# A nanobody against an AsnC/Lrp ligand-binding domain

Our target is an AsnC/Lrp transcription regulator ligand-binding domain-containing protein from Thermoprotei, and our binder is a nanobody. Every structure and outcome here is computed, and would need confirming by experiment.

Target sequence: MRARKMVKGYILVSTKPGKEYEVASEIMKIPFVSDVDVTYGLWDIVVRVEAPSLSDLDKIISNIRTLKFIEQTATLISQEMS

Starting nanobody: QVQLQESGGGLVQPGGSLRLSCAASGDTSSIDFEGWYRQSPGKQRELVATINIQGLKLHVYSVKGRFTISRENAKNAWYLQMNSLKPEDTGVYYCHAELSSGDDSWGQGTQVTVSS

Co-folded model of the target and the binder:
């Protein structure tokens, strides 16, 4: 079986103030999440994802948006596929 | 059912180190996520560190670089290595497991006191 080409993306998340680590710990439970970084600035969390398909990426985005304390999300898809 | 027991707490001077251990017993195959929480006097229990199924670790900012969560699946155990301890780290530390059912399991807690 040849290695699958993965969709690389970043999901930027803003949360209710003071809930960043609670939200980050829940994001870590989602399949295909490869890194979670809590940041300063306009966005509170940067989520790195490596998903087998755009459909799987959409599932990750949907799962994040259903978490408590989410205010906004934005998705960046890498031009480099792996 | 899963039962959790912490060990390794105690009294230590600022700058010192402790290693906490969590031993799990019972239906340990149902444990999906492992973590450490702490509770300081007069405050709510708060996350310290967690580790997911793939081994990705999250540490809260106040302990990053000083504390490290690790897991030893063969022993049904996970650990918190605490270095460069500060008085602010004083509190009761609880190990935590989230089960495949969605239920949480908690240890009884171990006291960590950082004082000169």

Numbering runs sequentially along each chain, without an antibody scheme.

The nanobody starts out lying across a target helix and the neighbouring strand. Its CDR2 residues Thr50, Asn52, Leu56 and Leu58 gather around the target's Met28. Framework residues Val60 and Tyr61 meet the target's Tyr21, while Phe33 in CDR1 and Glu98 in CDR3 meet its Lys29.

Each round makes substitutions in the reference, the best design so far, and is compared with it.

## CDR1 and CDR2 at the end of the helix

Round 1 changes Phe33 to Val and Asn52 to Arg, and the variant ranks far worse. In the reference, Phe33 rests against the target's Lys29, and Asn52 hydrogen-bonds to the backbone of Met28. The variant cannot be placed reliably. Lost packing or a bulky charge at the hydrogen-bonding site could each be responsible.

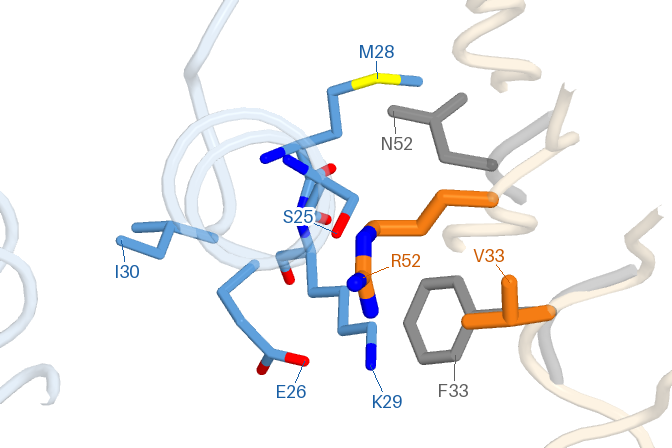
Phe33 to Val and Asn52 to Arg, overlaid on the earlier pose near Met28 and Lys29, with old side chains gray, new ones orange and target residues blue. Dashes in these pictures mark polar contacts in a single prediction; the description keeps to bonds found in a majority of the models.

Round 2 takes Phe33 to Leu and Ile53 to Arg, which scores above the reference. Leucine keeps the contact with Lys29, so an aromatic ring seems unnecessary there. Position 53, in CDR2, has no lasting target contact before or after, and the binder's Leu58 loses touch with Ser25. These contacts don't explain the gain. Both substitutions carry forward.

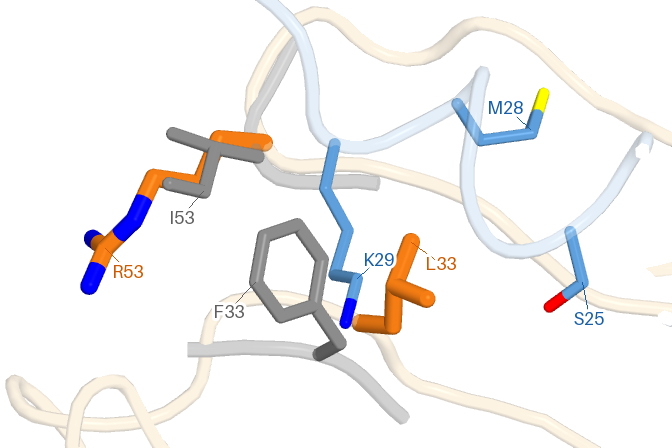
Phe33 to Leu and Ile53 to Arg, with the target's Ser25, Met28 and Lys29.

In round 3, Glu34 to Tyr is predicted to be advantageous, and joins the reference. Neither side chain at this CDR1 position holds a contact with the target. Elsewhere, Thr50 settles against Met28, while Asn52 loses its packing on Met28 and Glu98 its packing on Lys29. The benefit may be indirect, through the nanobody's own shape.

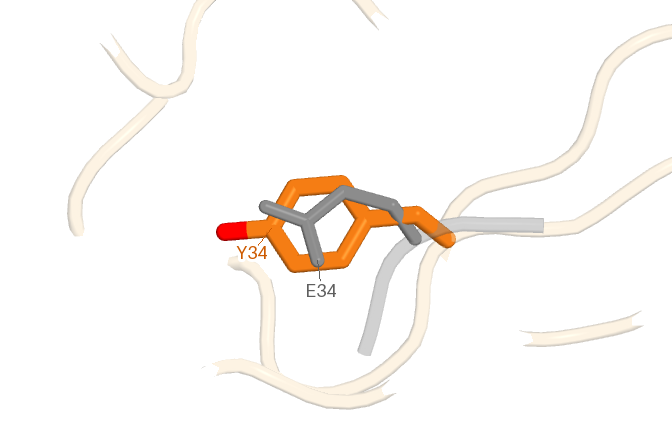
Glu34 to Tyr, with no target residue close enough to draw.

Round 4 pairs Leu33 to Val with Lys57 to Pro and falls far below the reference, with no dependable binding geometry. Leu33 had been lying against Ser25 and Lys29, while Lys57, in CDR2, only brushed Met28. Valine has less reach and proline constrains the backbone, but we cannot separate their effects.

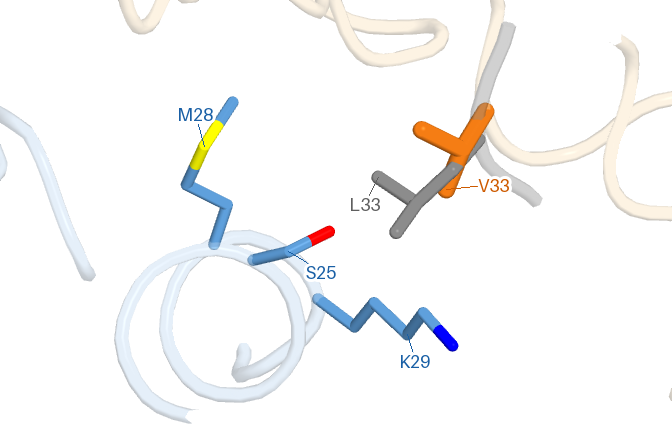
Leu33 to Val beside the target's Ser25, Met28 and Lys29.

Round 5 brings Ser30 to Asn, Asp32 to Ile and Lys57 to Arg, and the design ranks better. In CDR1, Asp32 only grazed Lys29, whereas isoleucine sits against it, plausibly along the hydrocarbon part of the lysine. Position 30 stays off the target, and position 57 still just brushes Met28. Glu98 regains its packing on Lys29, and Leu33 leaves Ser25. The credit belongs to the set, and all three are kept.

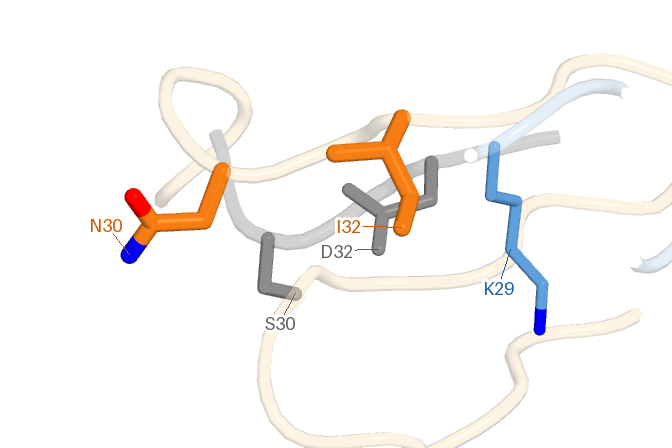
Asp32 to Ile and Ser30 to Asn, with the target's Lys29.

## CDR2 around Met28

Round 6 changes only Asn52 to Asp, and is predicted to bind far more weakly. The hydrogen bond to the backbone of Met28 gives way to a complex too uncertain to read. Aspartate is nearly the same size, but carries a negative charge and lacks asparagine's donor group. If the partner is a backbone carbonyl, as seems likely, aspartate would repel it.

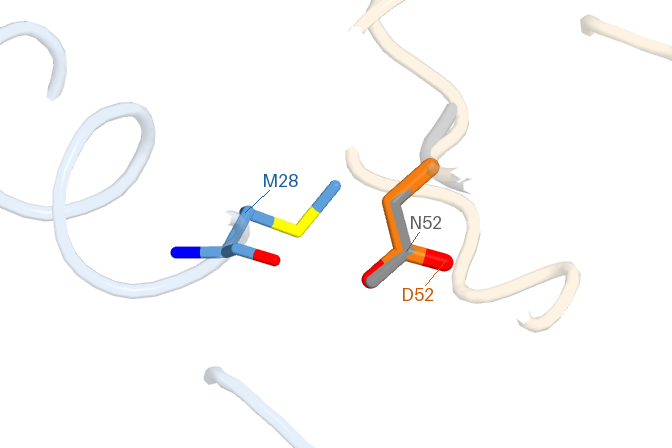
Asn52 to Asp, superimposed on the earlier pose beside the target's Met28.

With Leu56 to Pro and Arg57 to Asn, round 7 scores far below the reference. Leu56 had bridged helix and strand, touching Met28, Ser34 and Asp35, while Arg57 was peripheral. No convincing pose emerges. Proline could both remove that bridge and distort CDR2, though asparagine may contribute too.

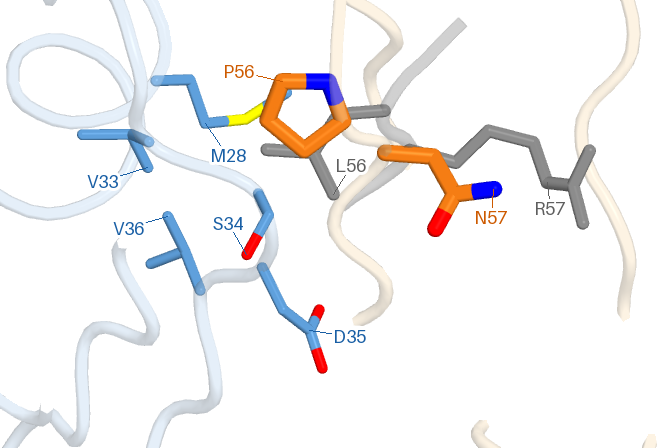
Leu56 to Pro and Arg57 to Asn, with the target's Met28 and Val33 through Val36.

Round 8 tries Gln54 to Trp and Leu99 to Phe, which together are predicted to be tolerated, ranking about level. Neither original residue holds a target contact. Tryptophan, in CDR2, now skims Met28 and Pro31, while phenylalanine, in CDR3, remains clear of the target. Extra bulk at the rim appears to buy little, and the reference stays.

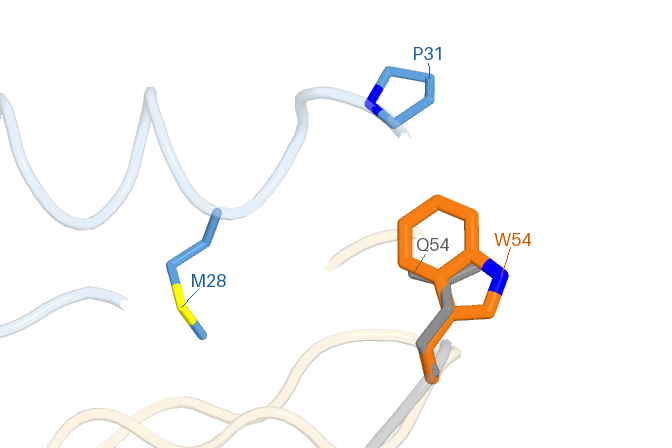
Gln54 to Trp near the target's Met28 and Pro31.

Round 9 combines Ile51 to Met, Arg57 to His and Leu58 to Val, and ranks far worse. Positions 51 and 57 still only graze Met28, with histidine also brushing Val36. Leu58 had covered Tyr21, Ala24 and Met28; valine exchanges Ala24 for Val36. The binder's Tyr61 also picks up Tyr40. These new contacts apparently do not compensate for disturbing CDR2.

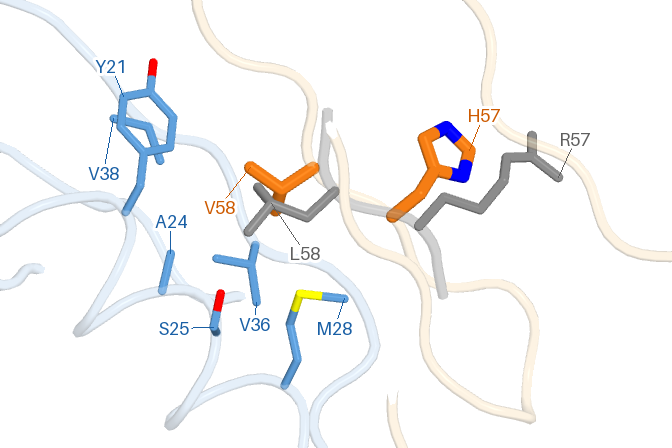
Leu58 to Val and Arg57 to His, with target residues including Tyr21, Ala24, Met28 and Val36.

## CDR3 and CDR1 beside Lys29

In round 10, Glu98 to Arg is predicted to be severely damaging. This CDR3 glutamate lies against the target's Lys29 and forms a salt bridge with it, despite the nearby negative charge of Glu26. Arginine reverses the arrangement, pairing with Glu26 and bringing positive charge near Lys29. Asn52 regains packing on Met28, to no overall benefit. I infer that Lys29 is the more valuable charge partner.

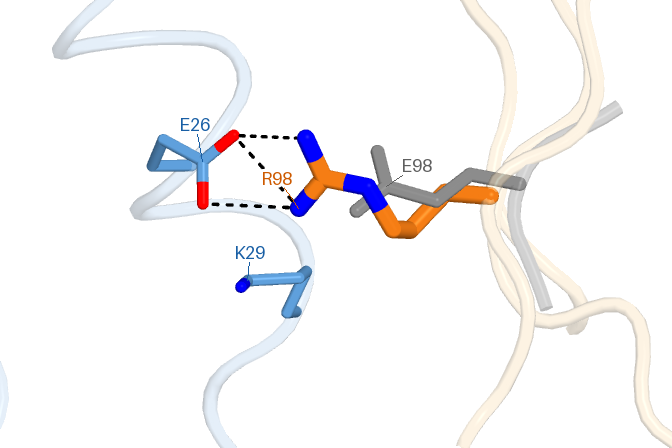
Glu98 to Arg, with the target's Glu26 and Lys29.

Round 11 makes the single substitution Leu33 to Ile, and scores plainly below the reference. Both isomers touch Lys29, so the contacts alone don't explain it. Isoleucine branches next to the backbone, which may fit this site less well.

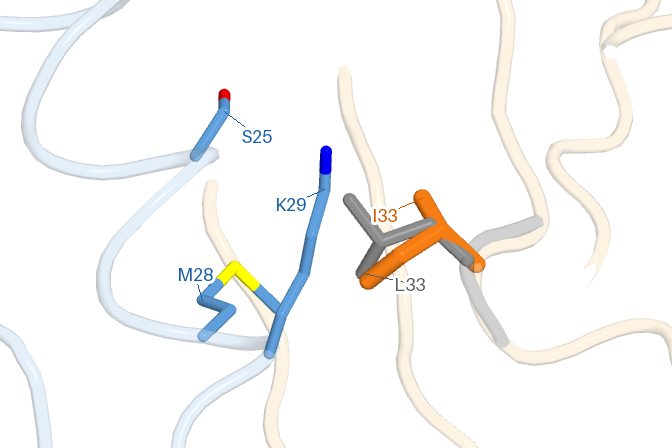
Leu33 to Ile beside the target's Ser25, Met28 and Lys29.

## From the helix across to the strand

Round 12 repeats Leu33 to Ile alongside Thr50 to Val and Leu56 to Phe, and ranks far worse. The original residues touch Lys29, Met28 and the junction of helix and strand, respectively; the variant has no trustworthy placement. The drop exceeds that of isoleucine alone, suggesting a further cost from removing threonine's hydroxyl, enlarging position 56, or both.

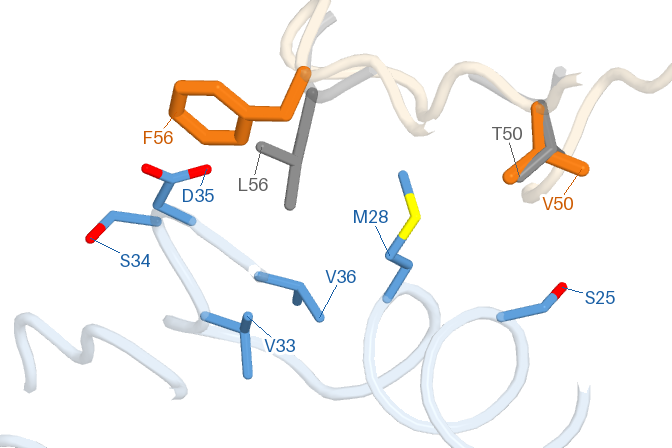
Leu56 to Phe and Thr50 to Val, with target residues including Met28, Ser34 and Asp35.

For round 13, Leu56 to Ile with Glu98 to Arg, the prediction is much weaker binding. Leucine's contacts with Met28, Ser34 and Asp35 and glutamate's salt bridge to Lys29 give way to an unresolved interface. Arg98 is already very costly alone, so we learn little about isoleucine at 56.

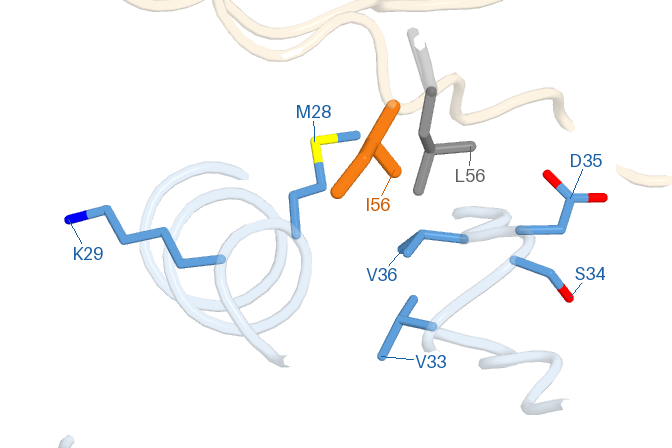
Leu56 to Ile, with the target's Met28, Lys29 and Val33 through Val36.

Round 14 introduces Leu33 to Lys, Leu56 to Arg and Arg57 to Tyr, and lands far below the reference, without a reliable pose. Positive charges replace the leucines that touched Lys29 and Met28, and tyrosine takes a marginal position. Lysine may repel Lys29. Arginine could in principle pair with the target's Asp35, but no rescue is evident.

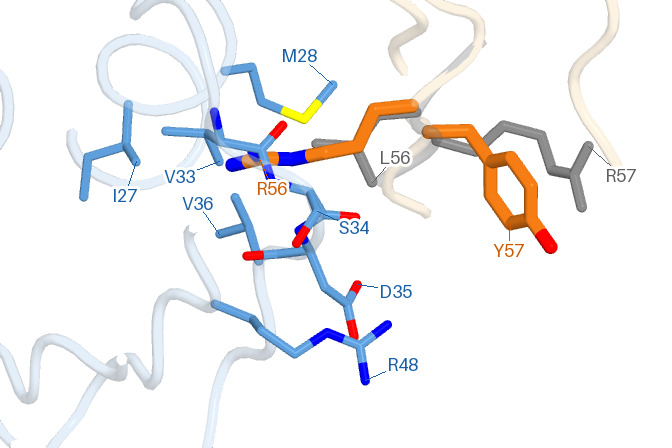
Leu56 to Arg and Arg57 to Tyr, laid over the earlier pose near target residues including Met28, Asp35 and Arg48.

## The helix face from Tyr21 to Met28

Round 15 tests Leu58 to Val alone, and it ranks plainly worse. Valine again keeps Tyr21 and Met28 while trading Ala24 for Val36. The binder's Leu56 loses Ser34, and Leu33 gains Ser25. Leucine's longer reach probably fills the space over the small Ala24 better. The loss is milder than in round 9, so the other substitutions there probably added to the damage.

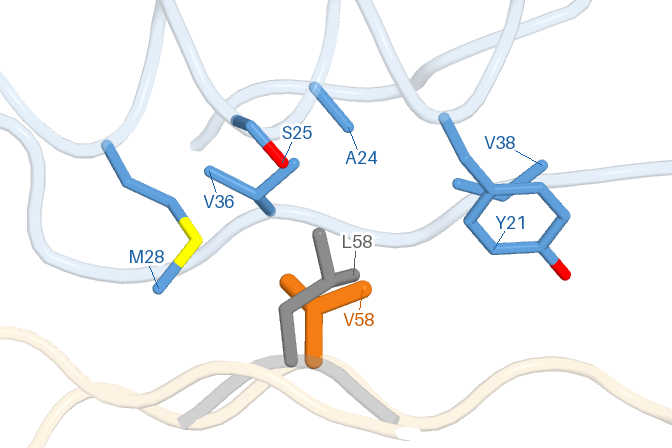
Leu58 to Val, with target residues including Tyr21, Ala24, Met28 and Val36.

Ile51 to Val and Leu58 to Arg, in round 16, are predicted to be highly damaging. Ile51 only skimmed Met28, whereas Leu58 occupied the hydrophobic patch of Tyr21, Ala24 and Met28. The variant's position is uncertain. Burying a charge in that patch is the likelier problem, though it is not tested alone.

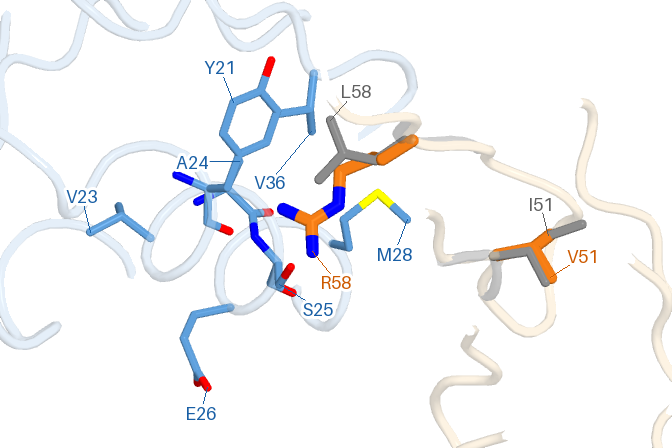
Leu58 to Arg and Ile51 to Val, overlaid on the earlier pose near target residues including Tyr21, Ala24 and Met28.

Round 17 changes Ile32 to Phe, Asn52 to Arg and Leu58 to Gly, and scores far below the reference. This alters the packing on Lys29, replaces the hydrogen-bonding partner of Met28 and removes the side chain over Ala24, all at once. No credible complex results, and we cannot apportion the loss.

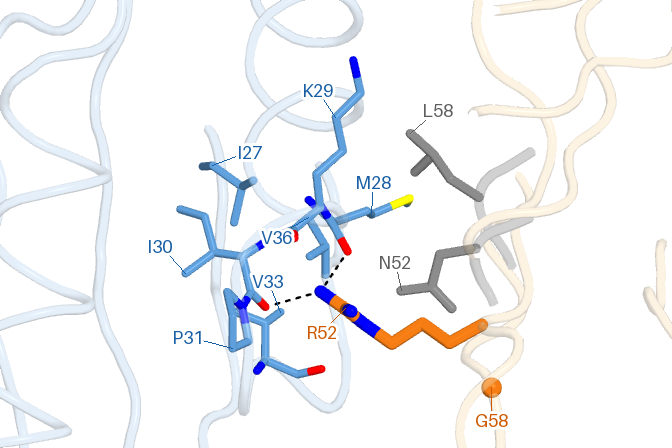
Asn52 to Arg and Leu58 to Gly, with target residues including Met28, Lys29 and Val36.

## The interface as a whole

The best design is the one from round 5. It carries Ser30 to Asn, Asp32 to Ile, Phe33 to Leu, Glu34 to Tyr, Ile53 to Arg and Lys57 to Arg. It ranks far better than the start, and its interface is predicted with moderate confidence.

Final nanobody: QVQLQESGGGLVQPGGSLRLSCAASGDTSNIILYGWYRQSPGKQRELVATINRQGLRLHVYSVKGRFTISRENAKNAWYLQMNSLKPEDTGVYYCHAELSSGDDSWGQGTQVTVSS

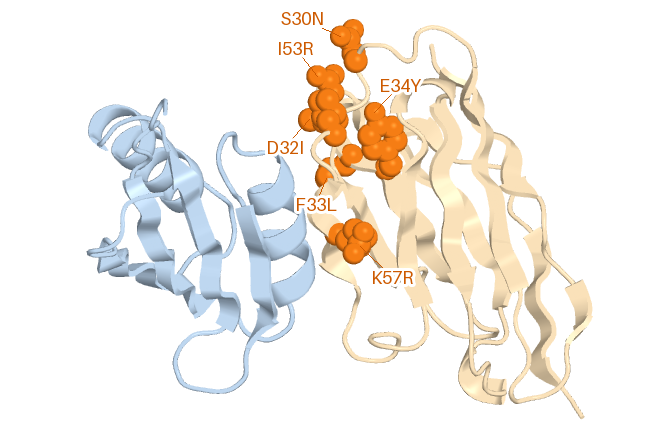
The whole final complex, with the target pale blue, the binder pale orange and side chains that differ from the start as orange spheres.

So what does this target want? The predictions favor hydrophobic cover along its helix. Leucine at binder position 58 spans Tyr21, Ala24 and Met28, and leucine at 56 links Met28 to the strand, although 56 is never changed alone. Thr50 lies against Met28, and position 52 favors a neutral amide that hydrogen-bonds to that residue's backbone.

Around the target's Lys29, the favored arrangement is aliphatic packing from Ile32 and Leu33, with a negative charge at 98. Tyrosine is preferred to glutamate at 34, apparently indirectly. The framework contributes too, though untested by substitution: Leu47, Val60 and Tyr61 meet the target's Tyr21, and Lys64 forms a salt bridge with its Asp37.

The predictions argue against aspartate at 52, arginine at 98, isoleucine at 33 and a shorter side chain at 58. With less certainty, because they appear only in combinations, they also discourage proline in CDR2 and charged replacements for the interface leucines.